# Exploring a nanobody interface, substitution by substitution

The target is a nucleic acid-binding protein from Actinomycetes.

Target sequence: MTRFVIGADVAFRLAAERSAVDAGHQLVAPTLLRSQLLTQLYQAVRRGELTKKEADGRLDYVRSLRIRLLGDRVLQAVAWRIADQLGWPDTYDAEYVALTQLQADAFVTLDTALADAVRDLVTVAPYDALS

Starting nanobody, numbered sequentially along its chain: QVQLVESGGGLVQAGGSLRLSCAASGFTSRIVFTWWYRQAPGKEREWVAAINAASGRTWYADSVKGRFTISRDNAKNTVYLQMNSLKPEDTAVYYCNVLTEDDDGDVDDYWGQGTQVTVSA

This is the structural model for those sequences.
Amino acid sequence: MTRFVIGADVAFRLAAERSAVDAGHQLVAPTLLRSQLLTQLYQAVRRGELTKKEADGRLDYVRSLRIRLLGDRVLQAVAWRIADQLGWPDTYDAEYVALTQLQADAFVTLDTALADAVRDLVTVAPYDALS
Amino acid sequence: QVQLVESGGGLVQAGGSLRLSCAASGFTSRIVFTWWYRQAPGKEREWVAAINAASGRTWYADSVKGRFTISRDNAKNTVYLQMNSLKPEDTAVYYCNVLTEDDDGDVDDYWGQGTQVTVSA
């Protein structure tokens, strides 16, 4: 069993493609994922890229992935340290990195700048590692 | 009473090795993470290495990767920093830092007093 932290961009892509995740994998994310995905889908509907019905379907698909969501005080404390160490203006990305250090084998993100910035702090895996 | 005590610092020539110890005592809360930090004179404190207490996974700052190894002895409740191929720029006070979580989910942060490492050319 391999445990992956996935970014909101990865969740969005999985829902858009309806991509299967290997049954031998477990997906983990900060509770922040929920708000980030919701906002991204809302914005896509406003831009005319999706209908509301399609956005609802994508939310249903993400729920079916059974992503384990975490948001405890330990995550907050470690995320703060990472953001501070890297000189980041906020803690959003640091929550994903911290959760990887705490609970997972690798971090999956489509953001290459983020992946490069955190390679010393976590193992970064490609999107196709999920299948 | 909760204590973190670093030891093992000293004077060593470039290319040499030292092993630092961070002995934890009196903790009733669960240690979740341990870090090593260092601070050279006139510089800001910088992160060196980290270990997850539960998984044993480790991480290193780029400046020490391949030369330093963090490890944990659960029986002795002690974390070590093995420092090999030491350079003059490794000269600093080295600090052990732990994060704990109690049964109520409260998180606390503890620092040792530090141990001096001096690497001569």

All structures and binding outcomes here are computed predictions, not measurements.

## Round 1

What happens if the binder takes Trp35 to Gln, Gly105 to Asp and Val107 to Tyr? Predicted affinity falls sharply, and the start remains the working design. Trp35 originally rests against target Arg81, and Val107 against target Arg73 and Val74, while Gly105 grazes Arg73. The variant has no reliable pose, so its contacts cannot identify a culprit.

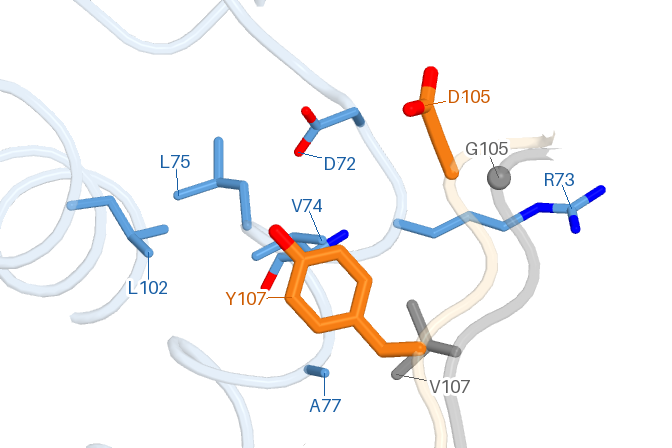
Val107 to Tyr and Gly105 to Asp, overlaid on the earlier pose near target Arg73 and Val74, with old side chains gray, new ones orange and target residues blue. Each close-up shows one of several predicted models, with close polar atoms joined by dashes; only those that persist from model to model count as bonds in the text.

## Round 2

What does Asn52 to Asp do in CDR2? Predicted affinity holds about level, and Asn stays. Its hydrogen bonds to the backbone of target Gln101 and Leu102 vanish, since Asp lacks a side-chain donor. New bonds, from binder Arg57 to target Ala104 and binder Asp62 to target Asp120, may compensate.

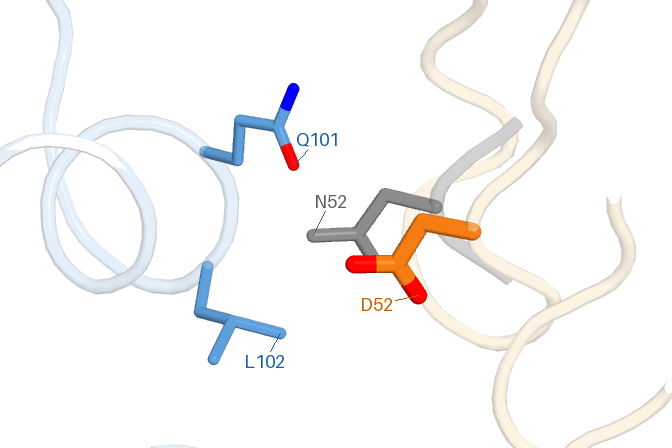
Asn52 to Asp beside target Gln101 and Leu102.

## Round 3

How about Ala53 to Ile, Arg57 to Lys and Asp106 to Asn? Predicted affinity rises, and all three enter the working design. In CDR2, Lys57 keeps the salt bridge to target Asp105, stops packing against it, and hydrogen-bonds to the target backbone at Ala104 instead of Asp105. In CDR3, Asn106 trades a salt bridge with target Arg73 for a hydrogen bond. Position 53 makes no lasting contact either way. No single substitution can claim the gain.

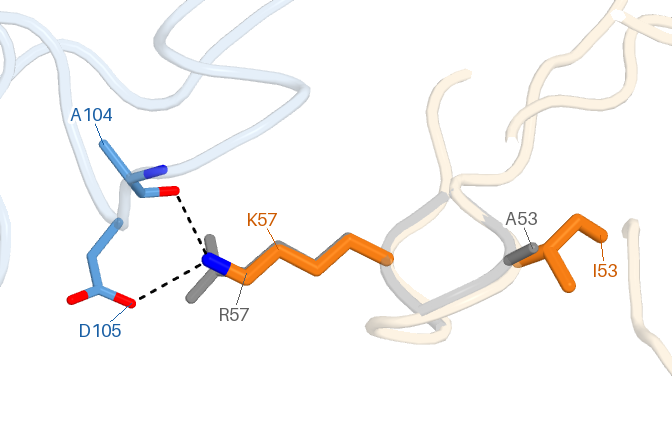
Arg57 to Lys and Ala53 to Ile, with target Ala104 and Asp105.

## Round 4

And Asn52 to Glu? There is a steep fall in predicted affinity, so Asn stays. Glu loses the bond to target Gln101's backbone, and binder Lys57 bonds there while giving up its salt bridge to target Asp105. Since Asp is tolerated with the same charge, Glu's extra length may be the trouble.

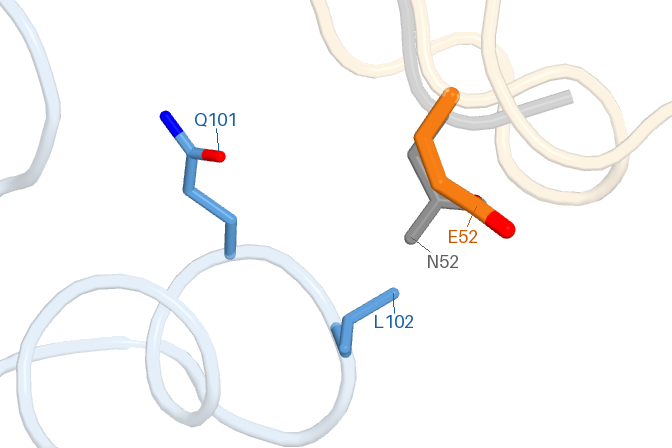
Asn52 to Glu near target Gln101 and Leu102.

## Round 5

What follows from Lys57 to Arg, Asp104 to Ser and Asp109 to Arg? Predicted affinity falls heavily, and the set is dropped. No dependable pose emerges. Arg57 has been accommodated before, and Asp104 only brushes target Arg73. The likeliest cause lies at CDR3's Asp109, whose salt-bridge partner, target Arg81, would now face another positive charge.

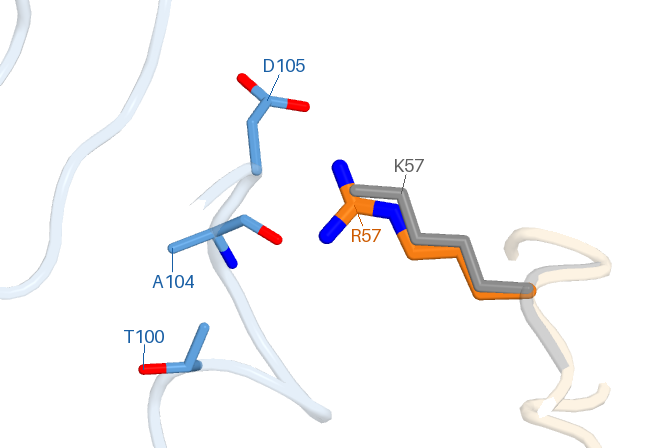
Lys57 to Arg, overlaid on the earlier pose near target Ala104 and Asp105.

## Round 6

Does Ser29 to Ala matter? Predicted affinity is essentially unchanged, and Ser is retained. Neither side chain at this CDR1 position steadily touches the target.

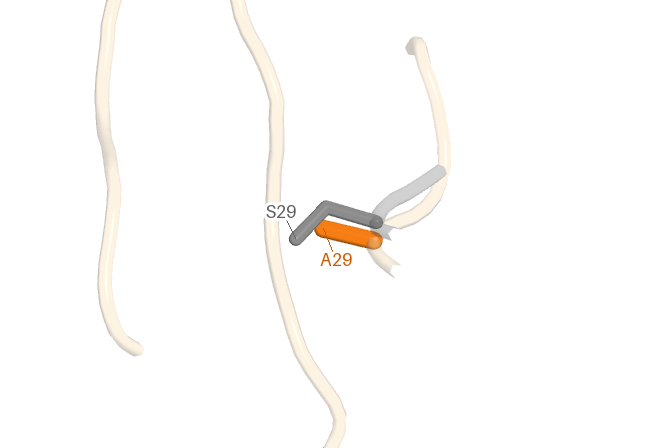
Ser29 to Ala, with no target residue close enough to draw.

## Round 7

What about Leu99 to Val in CDR3? Predicted affinity falls, so Leu remains. Leu packs against Ala77 on a target helix, and the shorter Val apparently cannot reach it. A hydrogen bond gained between binder Tyr37 and target Gln85 does not make up the difference.

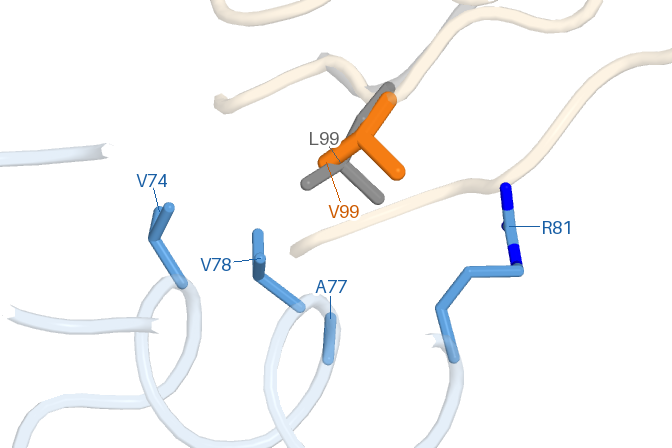
Leu99 to Val facing target Ala77 and Val78.

## Round 8

Where do Trp35 to Lys, Trp59 to Ile and Glu101 to Lys lead? To a large fall in predicted affinity, and none is kept. In the working design, Trp35 lies against target Arg81, Trp59 covers target Gln101 and Leu121, and Glu101 touches target Val74 near Asp72. Lys101 might ease repulsion from Asp72, but losing both aromatic rings and putting Lys beside Arg81 plausibly costs more. Without a trustworthy pose, this remains inference.

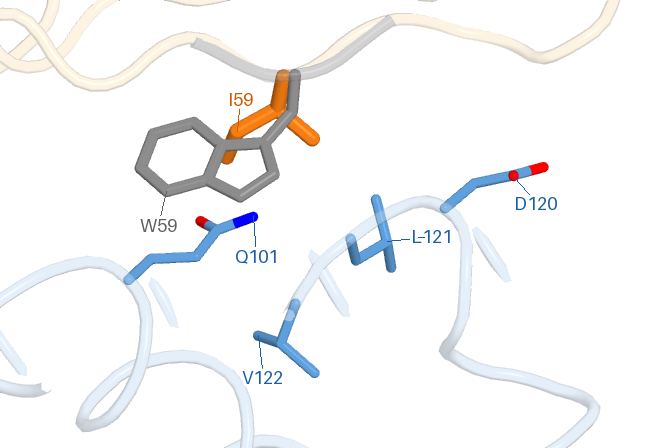
Trp59 to Ile, overlaid on the earlier pose near target Gln101 and Leu121.

## Round 9

What comes of Ala54 to Gly, Thr58 to Ser and Asp104 to Glu? Predicted affinity rises, and the trio is carried forward. Neither CDR2 position holds a steady contact before or after, and Glu104 loses Asp's faint touch on target Arg73. The contacts do not explain this gain.

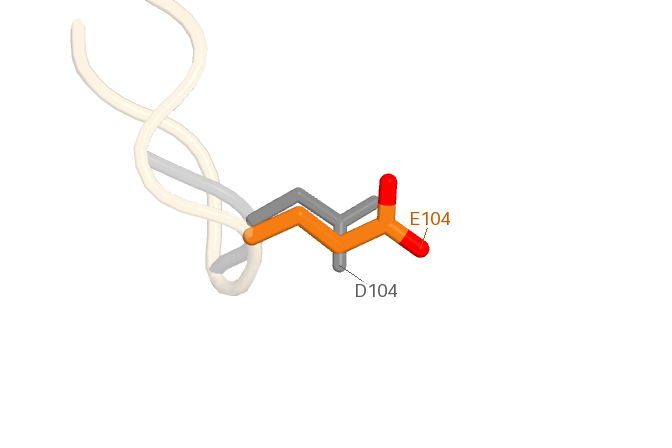
Asp104 to Glu, with no target residue near enough to show.

## Round 10

How does the binder fare with Trp59 to Leu, Gly105 to Asp and Asn106 to Asp? Its predicted affinity falls sharply, and the working design stands. No convincing pose is found. Leu offers less surface than Trp for target Gln101 and Leu121, while the new aspartates, at positions facing target Arg73, crowd an already acidic CDR3. Either could hurt.

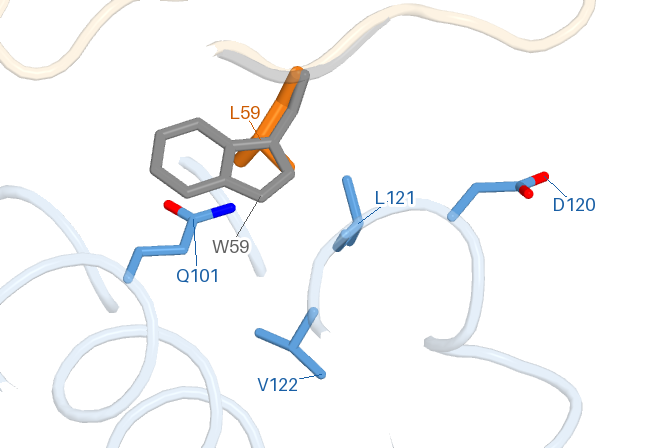
Trp59 to Leu, overlaid on the earlier pose near target Gln101 and Leu121.

## Round 11

What if Leu99 to Met, Val107 to Gly and Asp109 to Asn come together? Predicted affinity falls far, and all are discarded. The variant cannot be placed reliably. Gly would remove packing on target Arg73 and Val74, Asn would forfeit the salt bridge to target Arg81, and Met might fit target Ala77 differently.

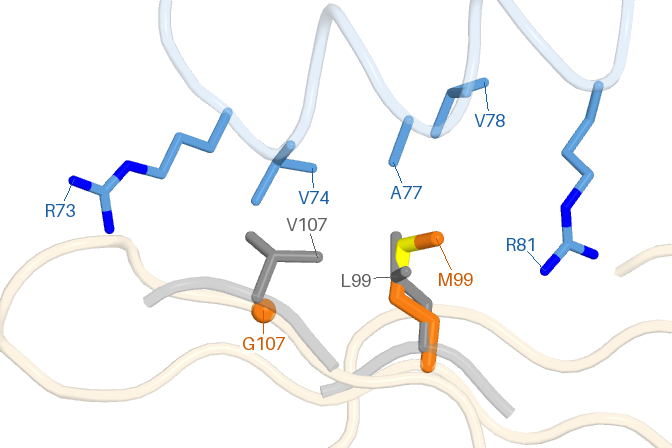
Leu99 to Met and Val107 to Gly, overlaid on the earlier pose near target Arg73, Val74 and Ala77.

## Round 12

What does Phe33 to Met do in CDR1? It brings a rise in predicted affinity and joins the working design. Phe touches target Gln101 and Leu102, but Met only Leu102, and binder Lys65 stops packing against target Asp120. Perhaps the flexible Met fits against Leu102 more comfortably than a rigid ring.

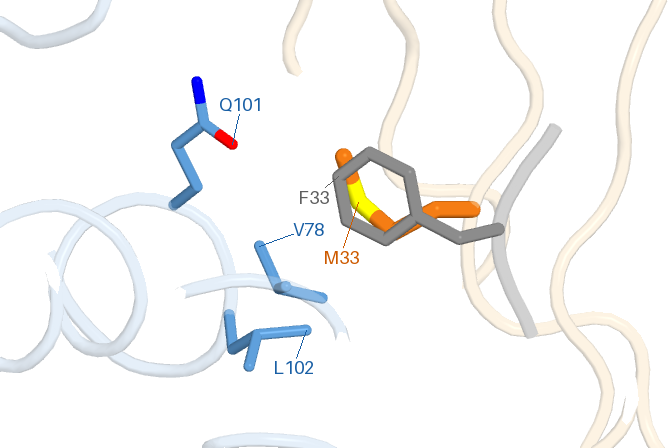
Phe33 to Met with target Val78, Gln101 and Leu102.

## Round 13

And Asn97 to Ser in CDR3? Predicted affinity rises, so Ser is adopted. The smaller side chain preserves the hydrogen bond to target Arg81, and binder Gly105 gains a backbone hydrogen bond with target Arg73, suggesting that the loop settles better.

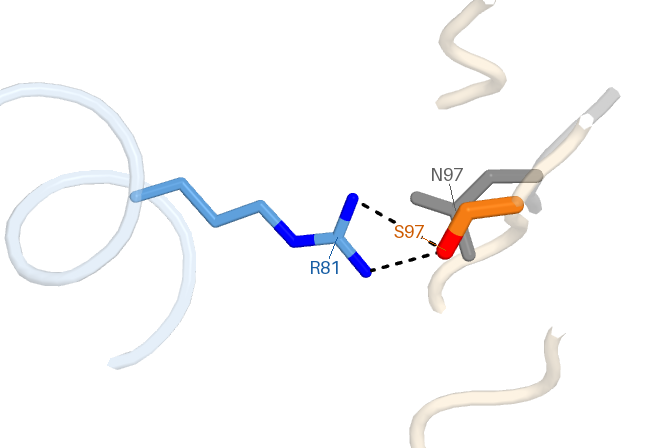
Asn97 to Ser beside target Arg81.

## Round 14

What results from Lys57 to Arg, Leu99 to Phe and Gly105 to Asp? Predicted affinity falls steeply, and nothing carries forward. Phe99 reaches beyond target Ala77 to Val78 and Arg81. However, binder position 105 loses its backbone bond with target Arg73, position 57 its bond to target Ala104, and Glu101 its packing on target Val74. The added bulk may displace the loops, though its effect is not isolated.

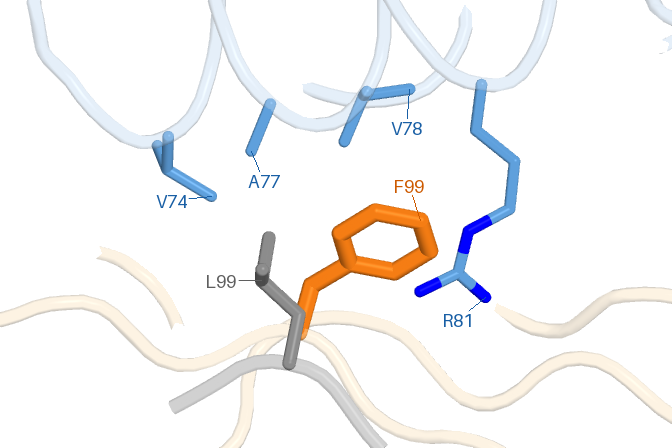
Leu99 to Phe facing target Ala77, Val78 and Arg81.

## Round 15

How do Asn52 to His, Glu101 to Tyr and Val107 to Ile compare with the working design? Predicted affinity falls a long way, and they are set aside. Tyr101 still meets target Val74, and Ile107 target Arg73 and Val74, but binder Asn106 loses its bond to Arg73. His52 leans on target Leu102 instead of bonding to Gln101. All three side chains are larger, so crowding is plausible.

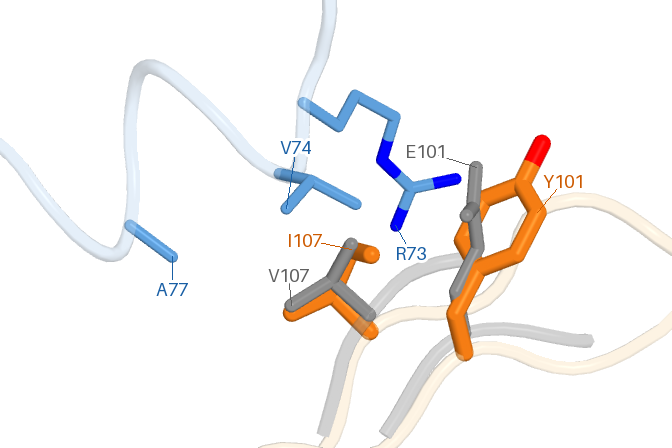
Val107 to Ile and Glu101 to Tyr near target Arg73 and Val74.

## What the predictions favor

The best design comes from round 13, with predicted affinity far above the start. It carries Phe33 to Met, Ala53 to Ile, Ala54 to Gly, Arg57 to Lys, Thr58 to Ser, Asn97 to Ser, Asp104 to Glu and Asp106 to Asn.

Final sequence: QVQLVESGGGLVQAGGSLRLSCAASGFTSRIVMTWWYRQAPGKEREWVAAINIGSGKSWYADSVKGRFTISRDNAKNTVYLQMNSLKPEDTAVYYCSVLTEDDEGNVDDYWGQGTQVTVSA

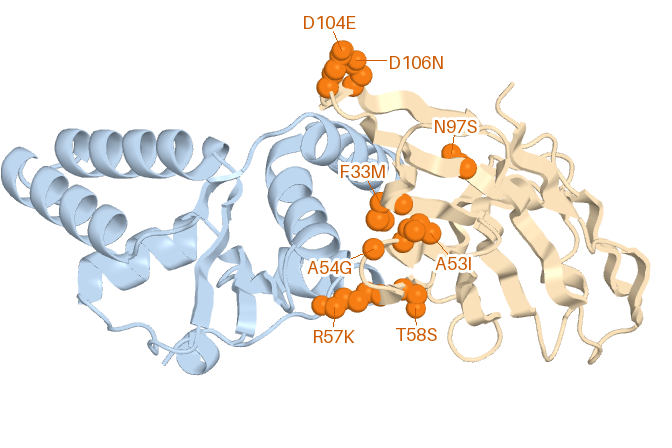
The final complex, target pale blue and binder pale orange, with substituted side chains as orange spheres.

Against the target's helices, the predictions favor well-sized hydrophobic binder residues: Met33 on Leu102, Leu99 on Ala77 and Val107 on Arg73 and Val74. Target Arg81 is met by the binder's aromatic Trp35, small polar Ser97 and acidic Asp109. Binder Trp47 and Trp59 cover target Leu121, while Lys57 and Lys65 pair with target Asp105 and Asp120.

Single substitutions support Met33 and Ser97, and warn against lengthening binder position 52 to Glu or shortening Leu99 to Val. Replacing Trp35, Trp59, Gly105, Val107 or Asp109 also looks best avoided, though that evidence comes only from combined substitutions.